# Mutations in a helical minibinder against a response regulator domain

The starting design is an 88-residue minibinder that lays two helices against a response regulatory domain-containing protein from Actinomycetes. All structures and binding outcomes described here are computed, not measured.

Target sequence: MIVDDNEGFLAVARDRLTRDGMDVVGTASSQEEALQLAEELHPDVVLVDISLGTESGFEVTRRLVHHFPDLRARVVLISTRDQDDFADLIAASPAAGFLPKNLLSARAVRDLVAPGNGC

Starting binder: HLPPGEQLGEEARREARNAKKEAAIDPLMQRLLKVVDKMAPVKRRMRRAAAAGVPGGGPRPDREELARLKRQAKKLLKQIIALLRLPP

The two are predicted to dock like this:
Amino acid sequence: MIVDDNEGFLAVARDRLTRDGMDVVGTASSQEEALQLAEELHPDVVLVDISLGTESGFEVTRRLVHHFPDLRARVVLISTRDQDDFADLIAASPAAGFLPKNLLSARAVRDLVAPGNGC
Amino acid sequence: HLPPGEQLGEEARREARNAKKEAAIDPLMQRLLKVVDKMAPVKRRMRRAAAAGVPGGGPRPDREELARLKRQAKKLLKQIIALLRLPP
Repeated sequence: MIVDDNEGFLAVARDRLTRDGMDVVGTASSQEEALQLAEELHPDVVLVDISLGTESGFEVTRRLVHHFPDLRARVVLISTRDQDDFADLIAASPAAGFLPKNLLSARAVRDLVAPGNGC
Repeated sequence: HLPPGEQLGEEARREARNAKKEAAIDPLMQRLLKVVDKMAPVKRRMRRAAAAGVPGGGPRPDREELARLKRQAKKLLKQIIALLRLPP
């Protein structure tokens, strides 16, 4: 599942991940939609943009993991912004890690959520 | 373990405390994002200067601006982290 309010990015990301063999089961553009779809779709991995209009991807991540504990270390934060500017927040987050949007790939996502975090 | 009615009231109170905590964090996070967005063009100019061989990664005004913005971001981060560590 991808949580981002940018429709252009969602189209590109869905296409790229689908070509890499990753099934994008749904997309959400807000915190409430993300929680609703996570309940309905039971995603294995959630990609969350740090900025969702007036909402924060860090808050969305905390709420997703609070309501769906199995998503701990299966949420990946994504942004066009510099990871170094958020290092302390990423470390405090229940997310598996962070990916720059320009480096988004199924392999990069799997590397963050699979071997280094255990299963 | 709690009785069923008490458990439901406890969950509602916990959700209300969490919502209040997030409402306190939200404006700090929005200010942090604005500061980070102000740093982006300064960082771009400094990266361009470094690629062109300018020592120190750019002119003094850009280095001083970036340092000021980094201090603002650090202060906001400390405030957000402190709020995140508060018990519900």

Helix 1 supplies most of the interface. Its Met29, Leu33 and Val36 cover a hydrophobic patch formed by target Phe58, Phe86 and Leu89, with help from Leu77 on helix 2. Salt bridges flank the patch: binder Glu22 pairs with target Arg62 on one side, while on the other binder Asp37 meets target Arg81 and binder Lys43 meets target Asp82 and Asp85. Each step mutates the running best binder, initially this one.

## Step 1: p.Lys21Ile

Lys21, on helix 1, has no stable contact with the target. The isoleucine variant is predicted to perform worse than the running best and is set aside. It cannot be placed reliably on the target, so contacts offer no explanation; perhaps this position prefers a polar side chain.

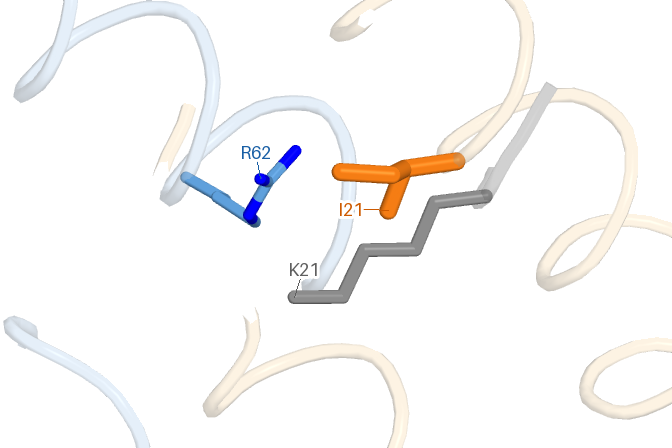
The p.Lys21Ile site near target Arg62, with the old side chain gray, the new one orange and the target's residues blue. Here and below, any dashes link polar atoms that lie close in one sampled model; the text follows the consensus of the predictions, so the two can differ.

## Step 2: p.Glu22His + p.Asp26His

Both helix 1 carboxylates sit near the like-charged target Glu59, and Glu22 also pairs with target Arg62. With two histidines, the interaction is expected to be essentially unaffected, and neither is kept. His26 hydrogen-bonds to target Glu59, but His22 only grazes that residue and Arg62, and binder Leu33 loses touch with target Arg81. Reduced repulsion may offset the lost salt bridge.

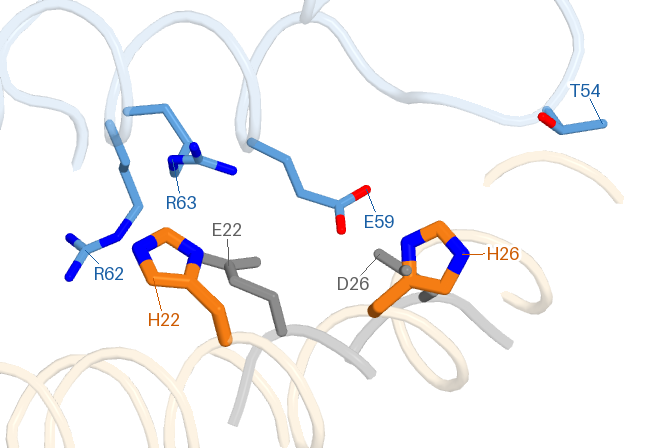
The p.Glu22His + p.Asp26His sites with target Thr54, Glu59, Arg62 and Arg63.

## Step 3: p.Glu22Trp + p.Asp37Glu

Glu22 and Asp37 tie helix 1 to target Arg62 and Arg81, respectively. In the prediction, this pair of mutations seems to hurt binding badly, and it is dropped. No dependable binding mode emerges. Tryptophan removes a charge and glutamate moves one outward, so both salt bridges may suffer, but the effects cannot be separated.

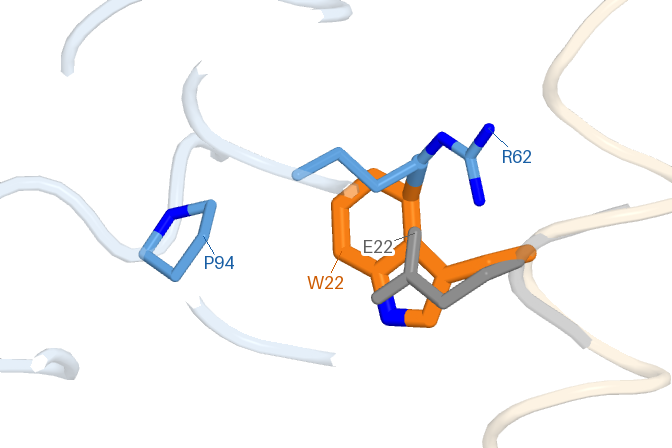
The p.Glu22Trp site, with the old binder laid onto the new pose, beside target Arg62 and Pro94.

## Step 4: p.Pro88Thr

Pro88 ends the binder's C-terminal loop and makes no lasting target contact. Predicted binding improves with threonine, and this variant becomes the running best. Thr88 has no consistent partner either, so the contacts leave the gain unexplained.

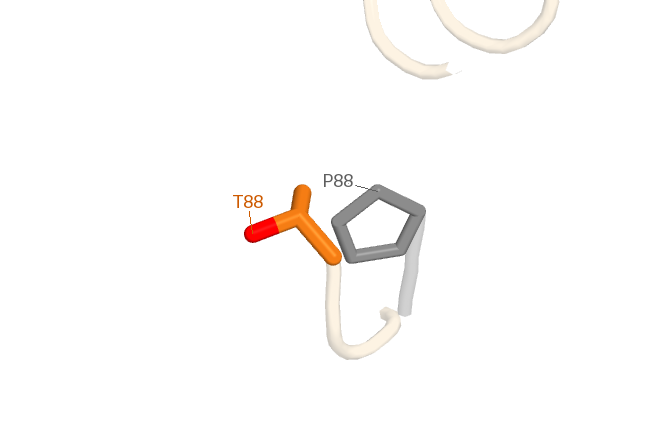
The p.Pro88Thr site, with no target residue close enough to draw.

## Step 5: p.Met29His

Met29, on helix 1, rests against target Phe58 and Leu89. The histidine variant is expected to bind about as well as the running best, which stands. His29 hydrogen-bonds to target Ser56 and the Ile50 backbone while still touching Phe58. The binder also shifts, its Glu22 leaving target Arg62 for Arg63 and Gln31. The new polar bonds plausibly compensate for lost hydrophobic contact.

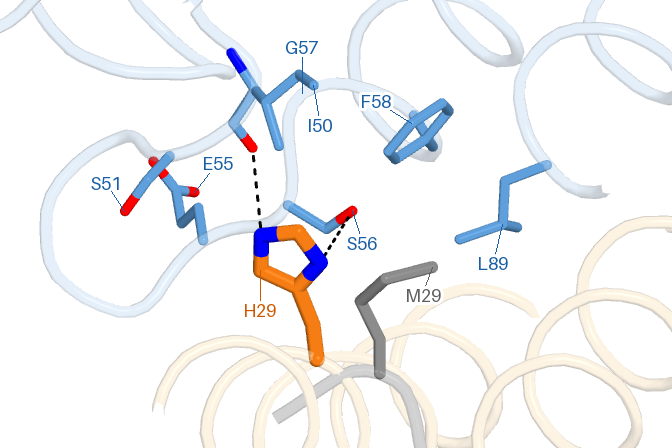
The p.Met29His site with target Ile50, Ser56, Phe58 and Leu89.

## Step 6: p.Gln30Trp

Gln30, on helix 1, hydrogen-bonds to the backbone of target Thr54, in a loop. With tryptophan, the binder is predicted to hold the target far less firmly, so glutamine stays. The variant's placement is uncertain, but a bulky indole probably cannot approach the loop as a slender amide does.

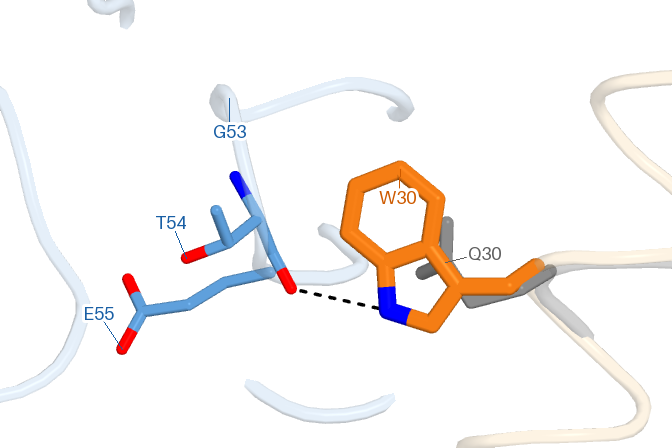
The p.Gln30Trp site with target Gly53, Thr54 and Glu55.

## Step 7: p.Ile25Trp

Ile25, on helix 1, just brushes target Arg62. Against the target, the tryptophan variant is computed to perform far worse than the running best and is discarded. It has no convincing docked arrangement. Despite the isoleucine's light contact, there may be too little room for a large ring system.

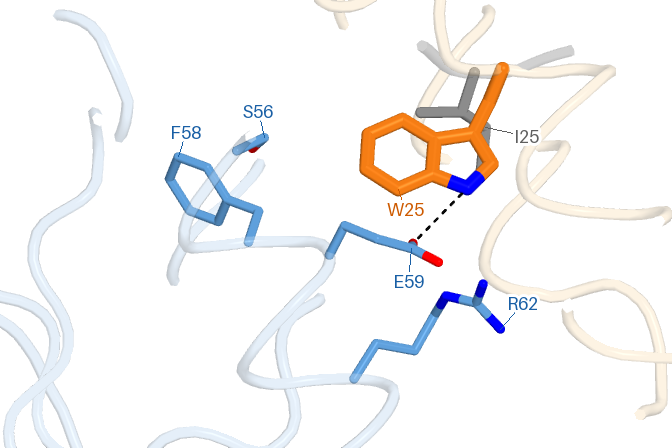
The p.Ile25Trp site with target Ser56, Phe58, Glu59 and Arg62.

## Step 8: p.Glu22His + p.Leu33Met

On helix 1, Glu22 pairs with target Arg62, and Leu33 lies against target Arg81 and Phe86. Under this double mutation, the interaction is predicted to be strongly disfavoured, and neither change survives. The complex cannot be modelled reliably. His22 is tolerated in step 2, which casts suspicion on Met33, but its different companion there prevents a clean comparison.

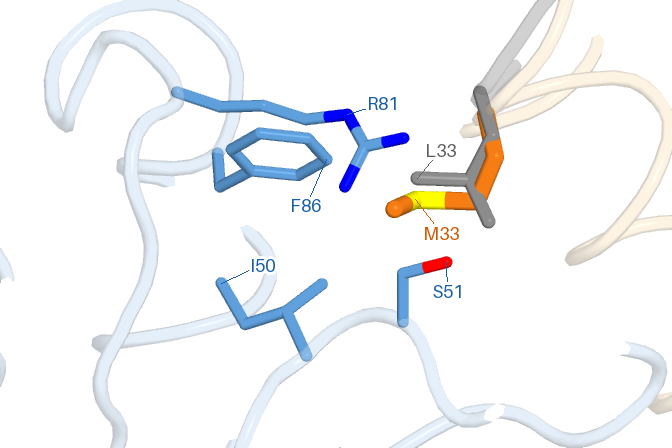
The p.Leu33Met site with target Ile50, Ser51, Arg81 and Phe86.

## Step 9: p.Glu22Asn

Here Glu22, which touches target Glu59 and pairs with Arg62, changes alone. Asparagine seems to hurt predicted binding and is not retained. Asn22 hydrogen-bonds to both target residues, and binder Val36 gains contact with target Arg81. In this pose, neutral hydrogen bonds apparently do not replace a salt bridge.

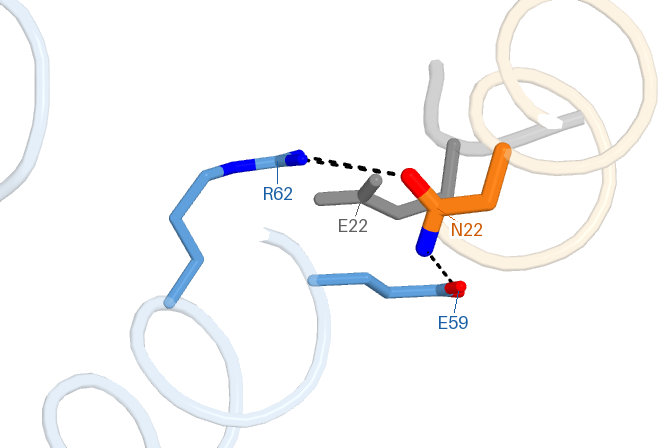
The p.Glu22Asn site with target Glu59 and Arg62.

## Step 10: p.Met29His + p.Leu77Ser

Met29 on helix 1 and Leu77 on helix 2 both lean on target Leu89, and Met29 also meets target Phe58. Modelled binding improves, and both mutations join p.Pro88Thr in the running best.

His29 nestles against target Ile50, Ser56 and Phe58 with the hydrogen bonds seen in step 5, while Ser77 still touches target Leu89. The pose shifts again, taking binder Glu22 to target Gln31 and Arg63. Since His29 alone is neutral, Ser77 makes the difference in this background, perhaps because a smaller side chain lets the shifted binder settle. Ser77 is not tested alone.

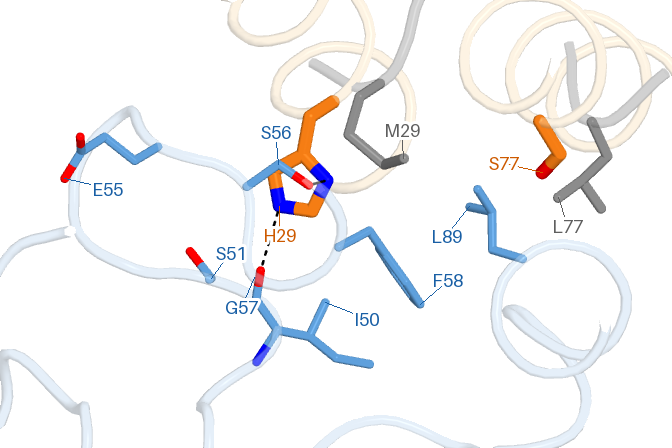
The p.Met29His + p.Leu77Ser sites with target Ile50, Ser56, Phe58 and Leu89.

## Step 11: p.Lys43Met

Lys43, on helix 1, forms salt bridges with target Asp82 and Asp85. The methionine variant is expected to bind far less avidly than the running best, so lysine remains. Met43 makes only glancing contact with target Asp85. Methionine has a similar shape but no charge, which suggests that this acidic pair needs a cation.

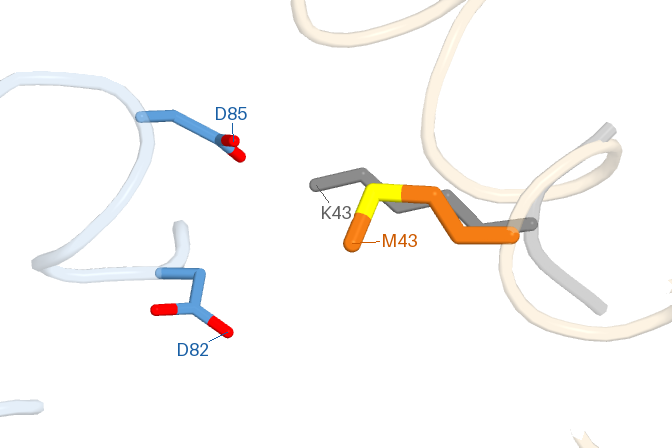
The p.Lys43Met site with target Asp82 and Asp85.

## Step 12: p.Ile81Trp

Ile81, on helix 2, fits against Asp88, Leu89 and Ala92 on a helical stretch of the target. With tryptophan, the modelled binder holds the target less firmly, and the mutation is dropped. Trp81 retains only target Ala92, probably because it is too large for the isoleucine's niche.

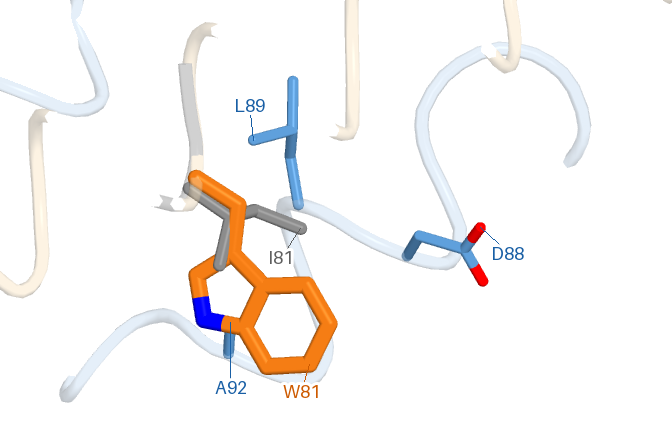
The p.Ile81Trp site with target Asp88, Leu89 and Ala92.

## Step 13: p.Lys74Gln

Lys74, on helix 2, makes marginal contact with target Asp88. The glutamine variant is predicted to perform on par with the running best, which is unchanged. Gln74 has no persistent target partner, suggesting that this peripheral contact contributes little here.

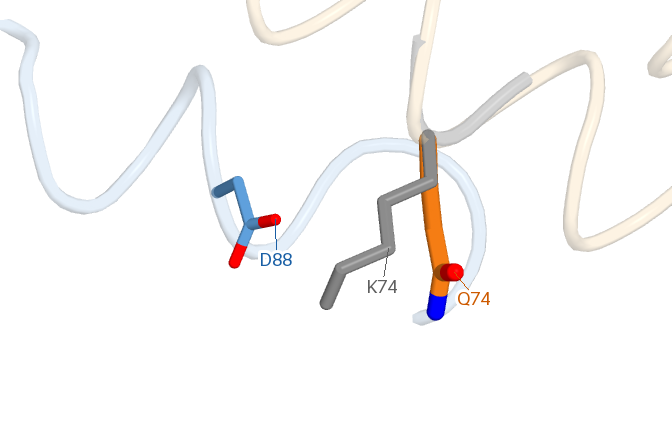
The p.Lys74Gln site with target Asp88.

## Step 14: p.Glu22Lys

In the shifted pose, Glu22 hydrogen-bonds to target Gln31 and pairs with Arg63, yet remains near the target's acidic Glu59. Under the charge reversal, the interaction is predicted to be favoured, and Lys22 enters the running best. It lies along target Gln31 and Glu55, forming a salt bridge with the latter. Lysine probably relieves the repulsion while still providing an ion pair, which asparagine cannot do in the earlier pose.

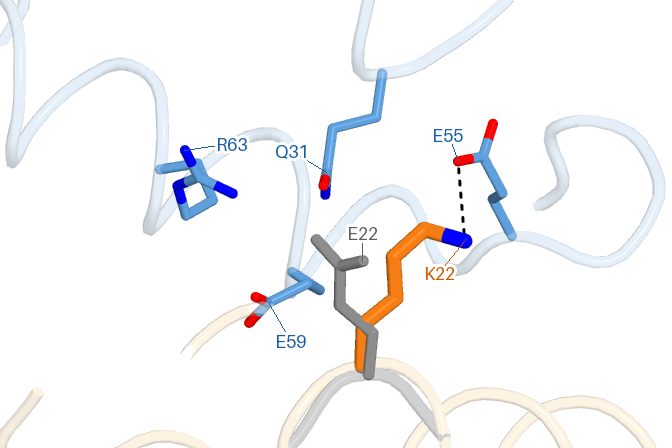
The p.Glu22Lys site with target Gln31, Glu55, Glu59 and Arg63.

## Step 15: p.Ile25Gln + p.Met39Arg

These nonpolar helix 1 residues each touch an acid: Ile25 now meets target Glu59, and Met39 target Asp85. The pair of mutations seems to hurt computed binding and is left behind. Gln25 does hydrogen-bond to target Glu59, Arg39 pairs with target Asp85, and further salt bridges appear. However, binder His29 loses its hydrogen bond to target Ser56 and its contact with Phe58. That disturbance may outweigh the gains, though neither mutation can be singled out.

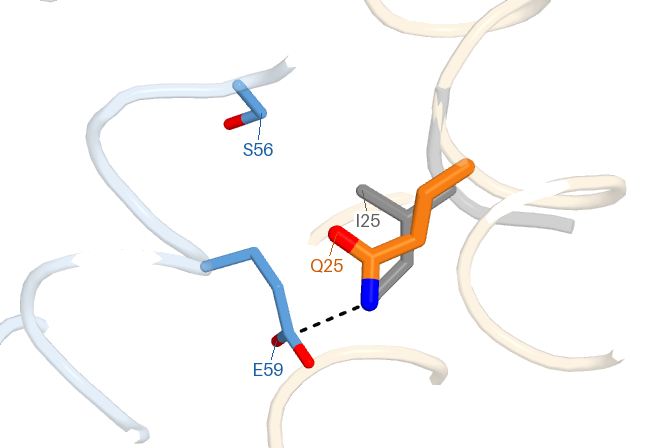
The p.Ile25Gln site with target Ser56 and Glu59.

## Step 16: p.Leu84Met

Leu84, on helix 2, sits against target Phe58, Glu59 and Arg62. Predicted binding remains comparable with methionine, so leucine stays. Met84 keeps those neighbours and adds a backbone hydrogen bond to target Arg62. Either medium-sized hydrophobic residue appears to fill the space.

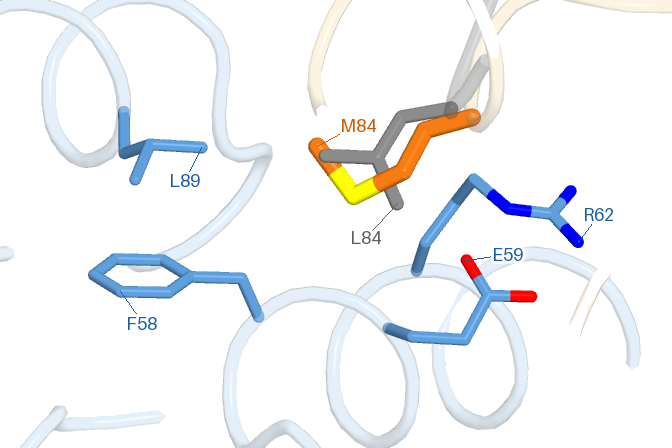
The p.Leu84Met site with target Phe58, Glu59, Arg62 and Leu89.

## Step 17: p.Lys22His + p.Leu33Phe

On helix 1, Lys22 pairs with target Glu55, and Leu33 contacts target Arg81 and Phe86. This variant is expected to bind far less avidly than the running best and is discarded. His22 trades the salt bridge for a hydrogen bond to target Glu59. Phe33 reaches target Ile50, Ser51 and Ser56, while binder His29 loses its hold on Ile50. Both the lost charge and crowding by the ring could contribute.

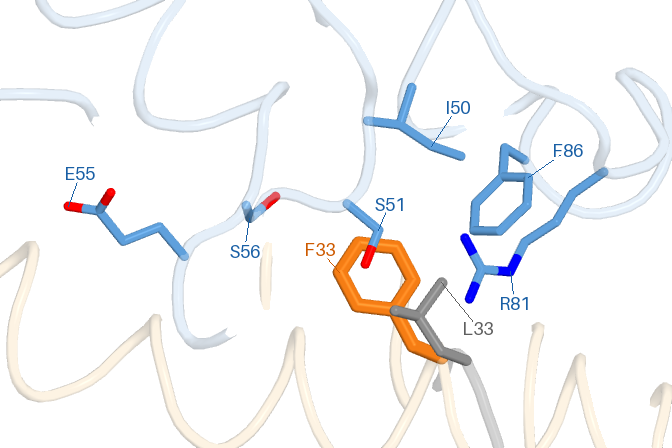
The p.Leu33Phe site with target Ile50, Ser51, Ser56, Arg81 and Phe86.

## Step 18: p.Lys21Arg

Lys21, on helix 1, now lies against target Arg62 despite their like charges. With arginine, the binder is predicted to hold the target about as firmly, and lysine is retained. Arg21 keeps that contact, and binder Thr88 picks up target His66. Conserving the charge presumably leaves the balance much as it is.

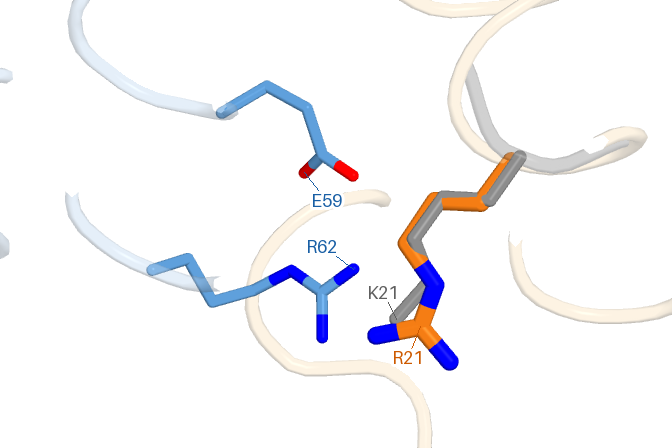
The p.Lys21Arg site with target Glu59 and Arg62.

## The resulting design

The overall best carries p.Glu22Lys + p.Met29His + p.Leu77Ser + p.Pro88Thr. Its predicted binding is far better than that of the start, and its interface is modelled with confidence.

Final binder: HLPPGEQLGEEARREARNAKKKAAIDPLHQRLLKVVDKMAPVKRRMRRAAAAGVPGGGPRPDREELARLKRQAKKLSKQIIALLRLPT

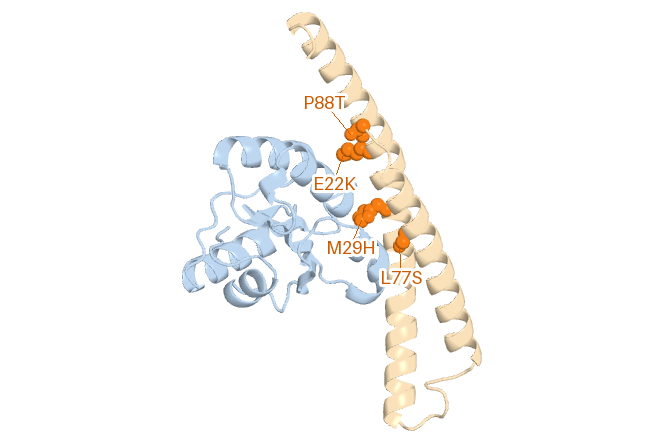
The whole final complex, with the target pale blue, the binder pale orange and side chains that differ from the start as orange spheres.

## What this target wants from a binder

The predictions favour moderately sized hydrophobic side chains over target Phe58, Phe86 and Leu89, supplied by binder Leu32, Leu33, Val36, Ile80, Ile81 and Leu84, with methionine also acceptable at 84. Beside this patch, they favour hydrogen bonds to the target loop from Ile50 to Ser56, made by binder Gln30 and His29. The histidine pays off when accompanied by a small serine at 77.

At the flanks, the favoured charges are binder Lys43 against target Asp82 and Asp85 and, in the shifted pose, binder Lys22 against target Glu55. Binder Asp37 keeps its salt bridge to target Arg81, although it is never tested alone. Binder position 21 accepts lysine or arginine, 74 tolerates glutamine, and threonine is preferred to proline at 88 for no evident structural reason.

The predictions argue against tryptophan at binder positions 25, 30 and 81, isoleucine at 21, asparagine at 22 and loss of the charge at 43. Replacing Leu33 looks risky too, though the evidence comes only from double mutations. Extra salt bridges appear to be a poor trade when they come with a looser fit of His29 against the target.